# Mutating a minibinder against a DUF4258 domain-containing protein

The target is a DUF4258 domain-containing protein, or possibly one domain of it: MSGKDHVWLDDIIEAIQGGGVRITDHAYEEANADRLKFDEIYFSALLGEVIEEYQDDSPYPSVLIFGQTFGGDPIHSVWAYNETNRWAVLITVYRPDPNLWIGCKVRKR

The starting design is a helical minibinder of 82 residues: QSREEYKAFLRRAARKLARIAKRNAERAKKKFDVFLTLLGEILEELKDLADEIAKELDSVSEEELAEYILKKAEELEKKLAQ

This is the structural model for those sequences.
């Protein structure tokens, strides 16, 4: 069985850097609604921190990455990895709600 | 998207890398590789420097890795402030 440290994180990073990114319709709509540019989303993920893993996500496991916009604001993005075509898939993205998150990293109970 | 916003973002990233390097050199190395790629892509005038540092990083011993990354991240942070 795989001994990977994080669910596909290195593969996701490599895919983003190589331009192999698929943006779901949902993520596109959320990015626009939160006024997030895709460059910001990509850079926030590339230099961000994985704070949660969703091993049970379908069709592939996903990770929640905490990063920053160009202005320094917190941003959460959820990424999966498609092993077949070696592309990263942006599942969702949003500005974390401080009512739901402690320090933008830990879910409130 | 202005050039100043990119520089501010990259400067914050460099400062964070310096902190990570003090605690976990291997984790810092992975992030530093990504950072150098972005630095050269965003700021063309620093591409040669970023490529040179990335090449050197591959040959740094485990014993010297943390100090190397800390030194280079601080140098790059200062360059990004100019």
């Amino acid at each position: 069985m795989s001994g990977k440290d994080h669910v596909w994180l290195d593969d996701i990073i490599e895919a983003i850097q190589g331009g192999g990114v698929r943006i779901t319709d949902h993520a596109y709509e959320e990015a626009n609604a939160d006024r997030l540019k895709f460059d910001e989303i990509y850079f926030s993920a590339l230099l961000g921190e994985v704070i949660e893993e969703y091993q049970d996500d379908s069709p592939y496991p996903s990770v929640l990455i905490f990063g920053q916009t160009f202005g320094g604001d917190p941003i959460h993005s959820v990424w999966a990895y498609n092993e077949t075509n070696r592309w990263a898939v942006l599942i969702t993205v949003y500005r974390p709600d401080p009512n739901l998150w402690i320090g933008c990293k830990v879910r409130k109970r | 998207q202005s050039r100043e916003e990119y520089k501010a973002f990259l400067r914050r990233a460099a400062r964070k890398l310096a902190r990570i390097a003090k605690r976990n050199a291997e984790r810092a190395k992975k992030k530093f590789d990504v950072f150098l790629t972005l630095l050269g892509e965003i700021l063309e005038e620093l591409k040669d420097l970023a490529d040179e540092i990335a090449k050197e990083l591959d040959s740094v011993s485990e014993e010297e890795l943390a100090e190397y990354i800390l030194k280079k991240a601080e140098e790059l942070e200062k360059k990004l402030a100019q």

The site centres on the target's hydrophobic Phe43, Leu46 and Leu47, all helical, and Phe70 in a loop. Polar target residues such as Asp10, Glu14, Gln17 and Asp39 lie around them. The binder starts out facing this surface with Tyr6, Phe9 and Arg12 from its first helix, and Lys30, Lys31, Val34, Leu38 and Ile42 from its second. All structures and binding effects here are computed, not measured.

Each trial mutates the best design so far, called the template.

## 1. Ile42 to Val and Glu62 to Asp

Does mutating the binder's Ile42 to Val and Glu62 to Asp sacrifice binding strength? No, predicted strength improves greatly, and this variant becomes the template.

In helix 2, the smaller valine rests against the target's Phe43, as isoleucine does. Position 62, in helix 4, makes no lasting target contact with either side chain. The contacts don't explain the gain, and neither mutation can be credited alone.

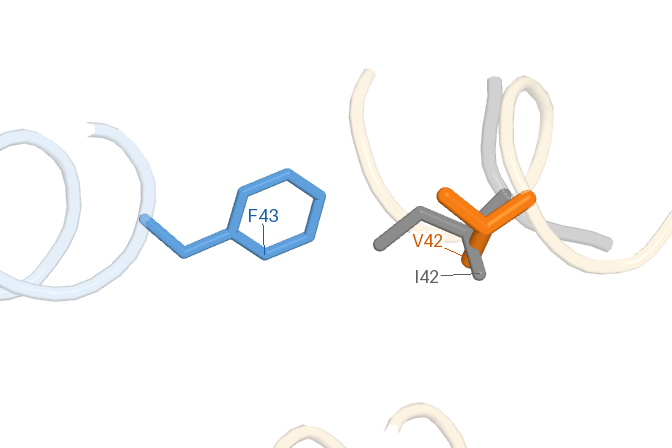
Ile42 to Val beside target Phe43, with the old side chain in gray, the new one in orange and target residues in blue. Here and below, any dashes link polar atoms that lie close in one sampled model; the text goes by what most predictions agree on, which may be fewer bonds.

## 2. Phe9 to Met and Phe35 to Met

Should we expect Phe9 to Met with Phe35 to Met to boost binding? No, expect a steep decline.

In the template, Phe9 of helix 1 nestles among the target's Phe43, Leu47, Gln68 and Phe70, while Phe35 of helix 2 meets Leu47. The variant has no reliable bound position. Flexible methionines may be poor substitutes for flat rings, though either mutation could be responsible.

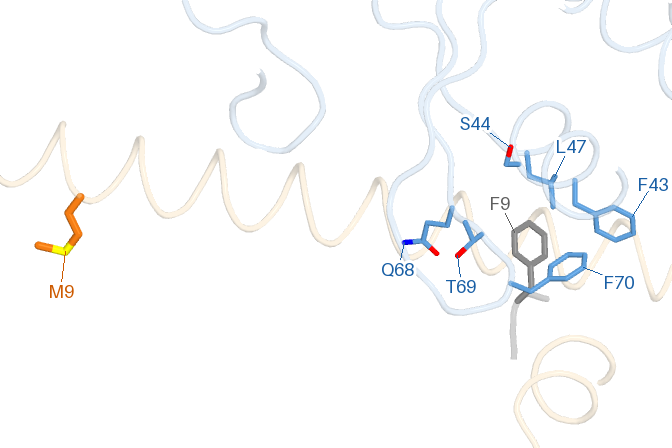
Phe9 to Met, overlaid on the template's pose near target Phe43, Leu47 and Phe70.

## 3. Phe9 to Tyr and Phe35 to Lys

What's the verdict on Phe9 to Tyr with Phe35 to Lys? Unfavourable, with far weaker predicted binding.

Both phenylalanines touch the target's Leu47, and the variant cannot be placed with confidence. Burying a hydroxyl, a charge or both against this oily surface is probably costly.

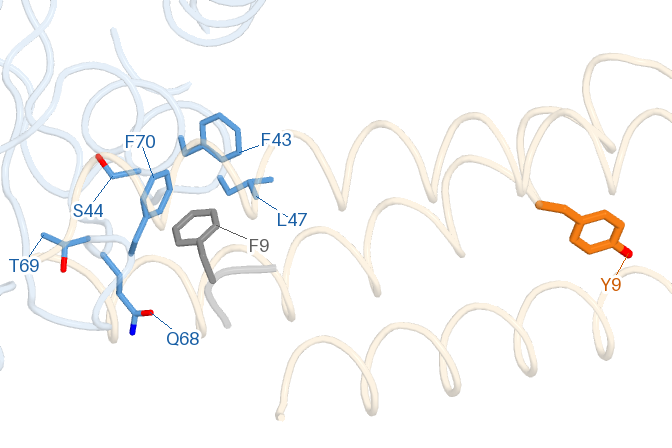
Phe9 to Tyr, overlaid near target Phe43, Leu47 and Phe70.

## 4. Lys30 to Asn and Thr37 to Leu

What would you expect from Lys30 to Asn with Thr37 to Leu? Expect much weaker binding.

On the template's helix 2, Lys30 forms a salt bridge with the target's Asp10, and Thr37 grazes the target's Gln17. No convincing complex emerges for the variant. Short, neutral asparagine cannot supply a salt bridge, but leucine's bulk may also contribute.

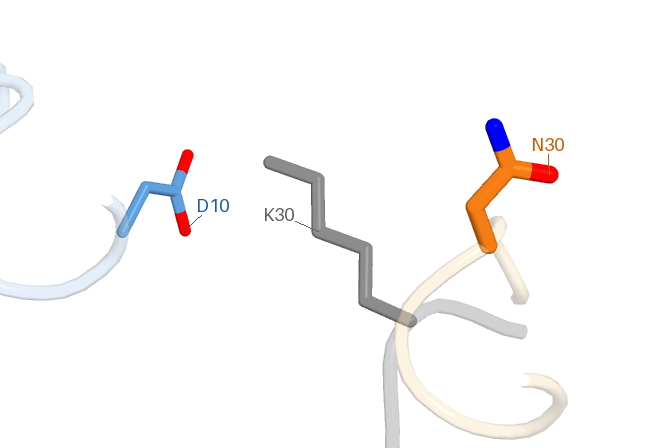
Lys30 to Asn, overlaid beside target Asp10.

## 5. Ala13 to Gln

Should Ala13 to Gln be avoided? Yes, predicted binding drops sharply.

Ala13, in helix 1, only brushes the target's Leu47, yet glutamine leaves the binder's placement uncertain. The light contact may mark a tight space with no room for a longer, polar side chain.

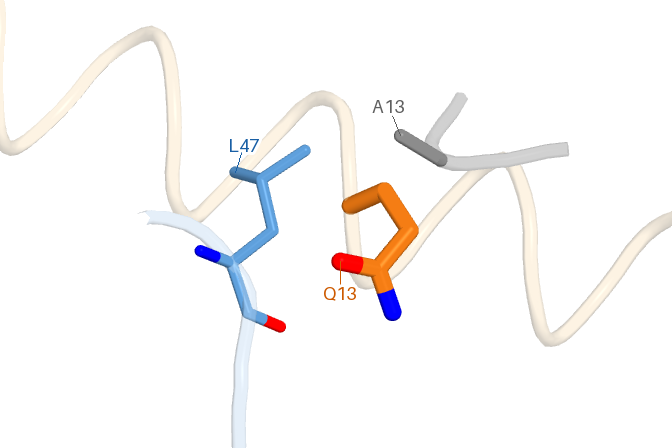
Ala13 to Gln beside target Leu47.

## 6. Thr37 to Asp

Would you agree that Thr37 to Asp makes a better binder than the template? The prediction disagrees: it binds far worse.

Threonine sits just within reach of the target's Gln17, while the aspartate variant finds no dependable fit. So slight a contact explains little, though aspartate's charge may be hard to accommodate at the interface.

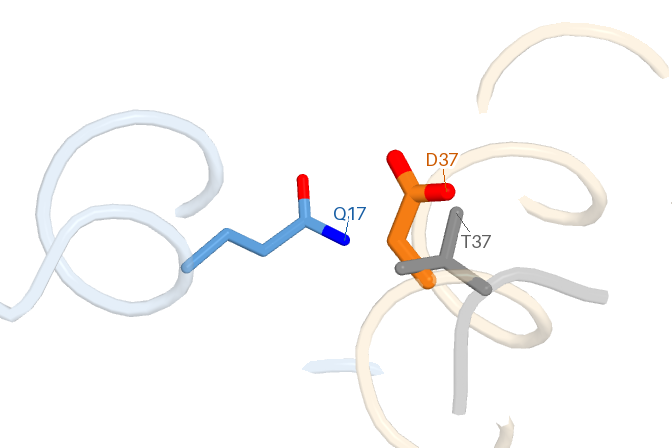
Thr37 to Asp, overlaid beside target Gln17.

## 7. Gln1 to Arg and Leu38 to Pro

Does Gln1 to Arg with Leu38 to Pro cost binding strength? Yes, the predicted loss is large.

The binder's terminal Gln1 leans on target Phe70, and its Leu38 lies against target Phe43, Leu46 and Leu47. The variant has no clear docking position. Proline is the likelier culprit, since it could distort helix 2, but the mutations are not separated.

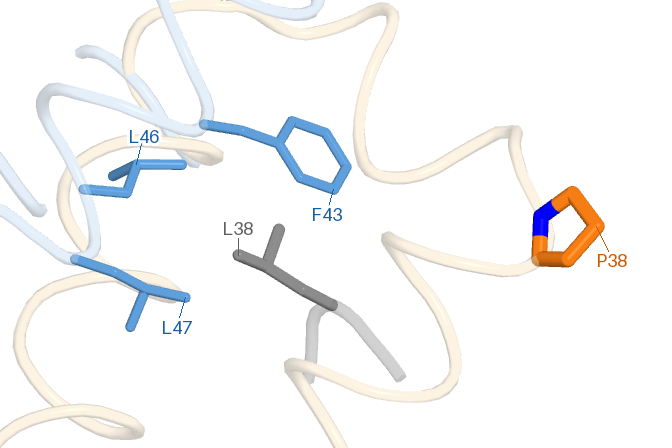
Leu38 to Pro, overlaid near target Phe43, Leu46 and Leu47.

## 8. Tyr68 to Phe

Is Tyr68 to Phe likely to boost binding? No, expect about the same, so the template keeps tyrosine.

Neither ring at this helix 4 position stays in contact with the target, which is probably why losing the hydroxyl matters little.

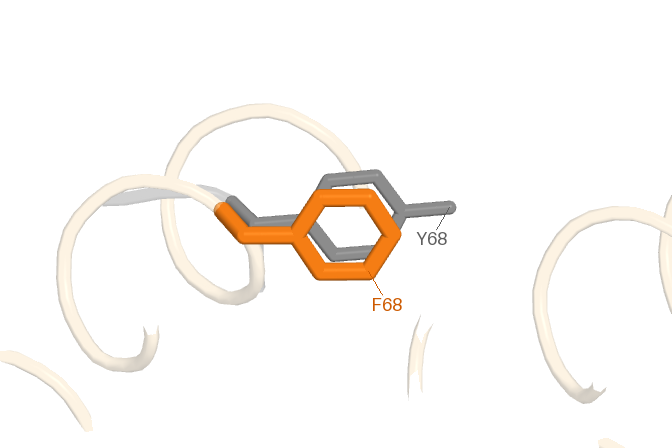
Tyr68 to Phe, with no target residue near enough to draw.

## 9. Phe9 to Asn

What's the verdict on Phe9 to Asn? Unfavourable, as modelled binding falls a long way.

Phenylalanine lies against the target's Phe43, Leu47, Gln68 and Phe70, whereas asparagine yields no trustworthy complex. A small polar amide presumably cannot cover the same hydrophobic surface.

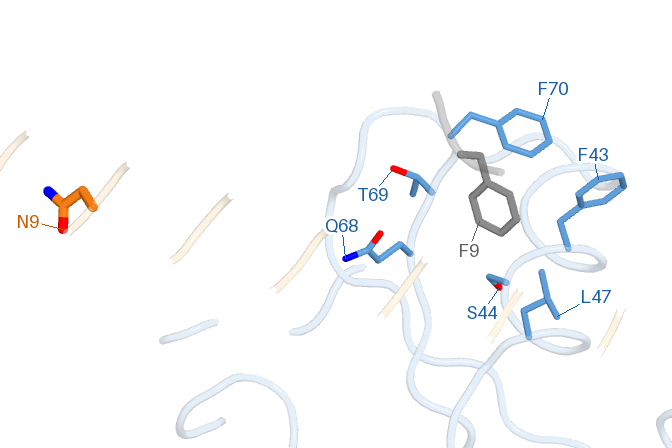
Phe9 to Asn, overlaid near target Phe43, Leu47 and Phe70.

## 10. Val34 to Glu

What would happen if the binder carried Val34 to Glu? Expect far weaker binding.

Val34, in helix 2, presses against the target's Leu46 and Leu47. With glutamate, the bound arrangement is unresolved. Its negative charge would face two leucines that offer nothing to replace the surrounding water, a likely penalty.

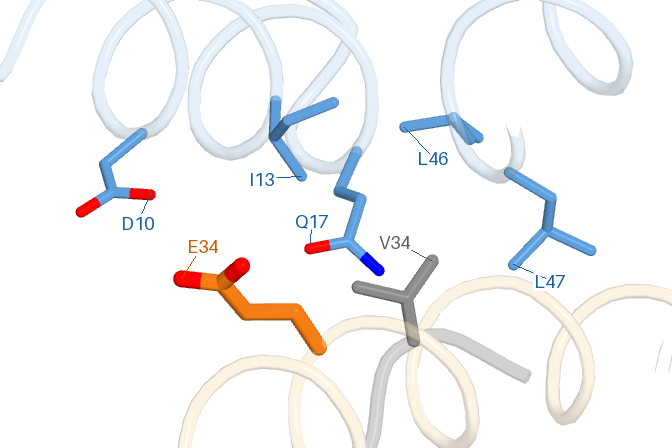
Val34 to Glu, overlaid near target Asp10, Ile13, Gln17, Leu46 and Leu47.

## 11. Phe9 to Trp

Is Phe9 to Trp one to avoid? Yes, computed binding drops steeply.

Tryptophan is still aromatic, but the variant fails to dock convincingly. The space that Phe9 fills among the target's Phe43, Leu47 and Phe70 may not fit a double ring.

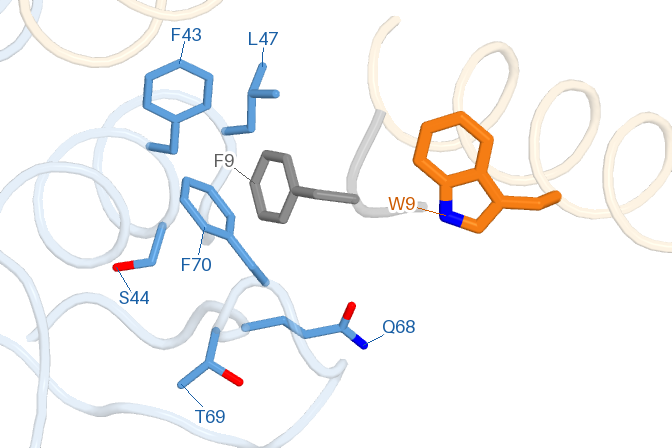
Phe9 to Trp, overlaid near target Phe43, Leu47 and Phe70.

## 12. Tyr6 to Phe and Glu26 to Lys

Would you agree that Tyr6 to Phe with Glu26 to Lys improves on the template? The prediction says otherwise: binding is much worse.

Tyr6, in helix 1, hydrogen-bonds to the target's Asp39 and touches its Phe43 and Phe70. Glu26, in helix 2, has no persistent target partner. The variant's placement is unreliable, perhaps because of the missing hydroxyl, though the charge reversal could matter too.

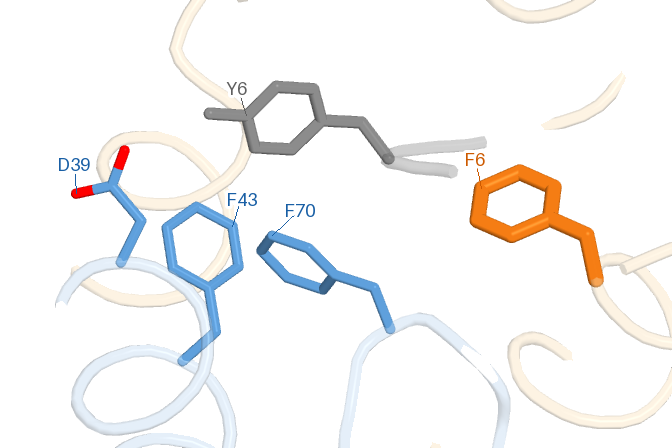
Tyr6 to Phe, overlaid near target Asp39, Phe43 and Phe70.

## 13. Ala8 to Val

Does Ala8 to Val sacrifice binding strength? No, predicted strength improves, and Val8 joins Val42 and Asp62 in the template.

Neither side chain at this helix 1 position steadily touches the target, but the binder shifts. Its Lys16 and Leu17 now meet target Leu47, with Lys16 also hydrogen-bonding to that residue's backbone. In exchange, Tyr6 leaves target Phe43, Val34 leaves target Leu47, and Lys31 loses its hydrogen bond to the backbone of target Gly48. The benefit therefore appears indirect.

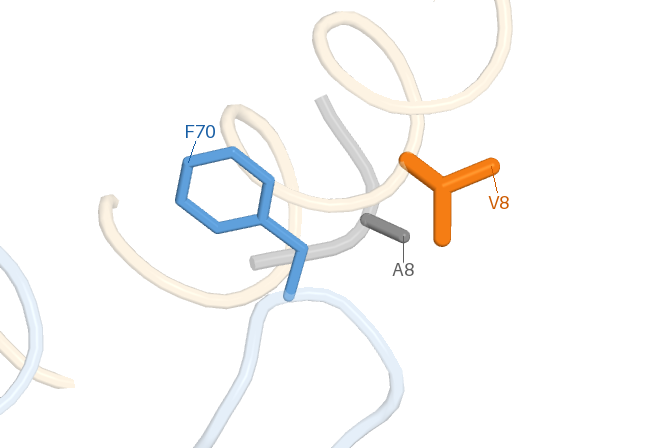
Ala8 to Val, shown with target Phe70.

## 14. Arg15 to Glu and Lys30 to Met

Should we expect a boost from Arg15 to Glu with Lys30 to Met? No, expect a large decline.

Arg15, in helix 1, has no regular target contact. Lys30 now lies along the target's Asp10 and Ile13 and forms a salt bridge with its Glu14. The variant lacks a credible bound position, plausibly through loss of that bridge, but this pair alone cannot show it.

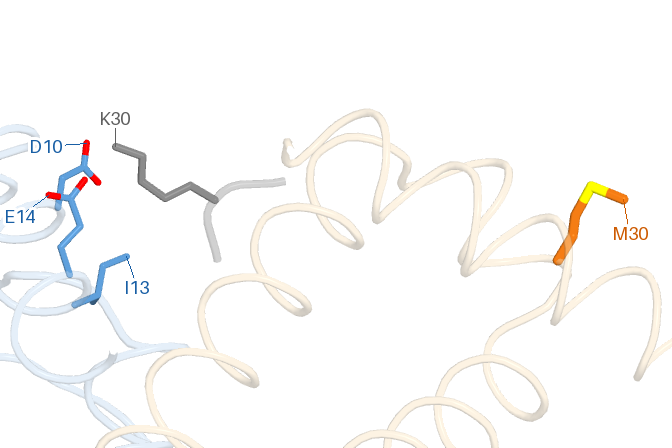
Lys30 to Met, overlaid near target Asp10, Ile13 and Glu14.

## 15. Lys30 to Met

What's the verdict on Lys30 to Met by itself? Unfavourable, with much weaker predicted binding.

Even with Arg15 intact, no reliable complex forms in the prediction. Methionine has much of lysine's length but cannot form a salt bridge with the target's Glu14, suggesting that this acidic patch needs a positive charge.

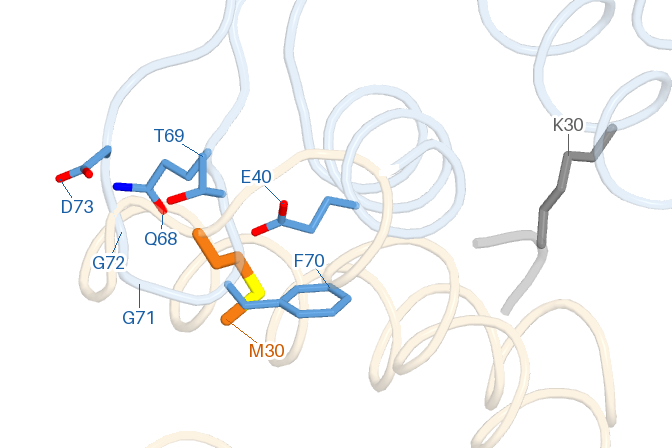
Lys30 to Met, overlaid on the template's pose, with target residues including Glu40, Gln68 and Phe70 drawn.

## 16. Phe9 to Met

What would you expect from Phe9 to Met by itself? Expect binding to weaken greatly.

In the shifted template, Phe9 still meets the target's Phe43, Leu47 and Phe70. Methionine leaves the docking uncertain even with the binder's Phe35 retained. Alongside the asparagine and tryptophan results, this suggests that size and shape matter as well as hydrophobicity.

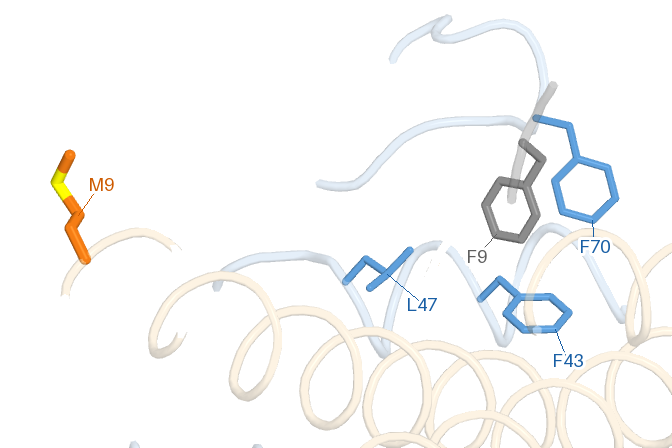
Phe9 to Met, overlaid near target Phe43, Leu47 and Phe70.

## The final design

The best design carries Ala8 to Val, Ile42 to Val and Glu62 to Asp. It is predicted to bind far better than the start, with a confidently modelled interface.

Its sequence is: QSREEYKVFLRRAARKLARIAKRNAERAKKKFDVFLTLLGEVLEELKDLADEIAKELDSVSDEELAEYILKKAEELEKKLAQ

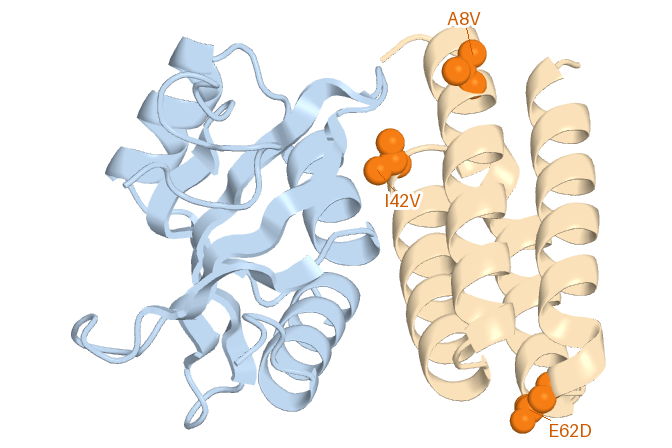
The final complex, with the target in pale blue, the binder in pale orange and the mutated side chains as orange spheres.

## What this target wants from a binder

The predictions favor a closely fitted hydrophobic centre. On helix 1, that means phenylalanine at position 9 against the target's Phe43, Leu47 and Phe70, with Tyr6 and Leu17 alongside and a small residue at 13. On helix 2, nonpolar Val34, Phe35 and Leu38 together cover the target's Ile13, Ile16, Phe43 and Leu46.

Around that centre they favor polar partners, most clearly a positive charge at binder position 30 near the target's Asp10 and Glu14. In the final model, the binder's Arg27 also pairs with target Asp10, its Asp33 and Thr37 hydrogen-bond to target Gln17, and its Arg12 and Lys16 hydrogen-bond to the target's backbone. Val8 is worth keeping, as is the pair of Val42 and Asp62, with Val42 now resting on target Asp39.

The predictions argue against replacing the binder's Phe9, neutralising Lys30, putting glutamine at 13, or placing acidic residues at 34 or 37. Proline at 38 and loss of the Tyr6 hydroxyl also look risky, although each is seen only alongside another mutation.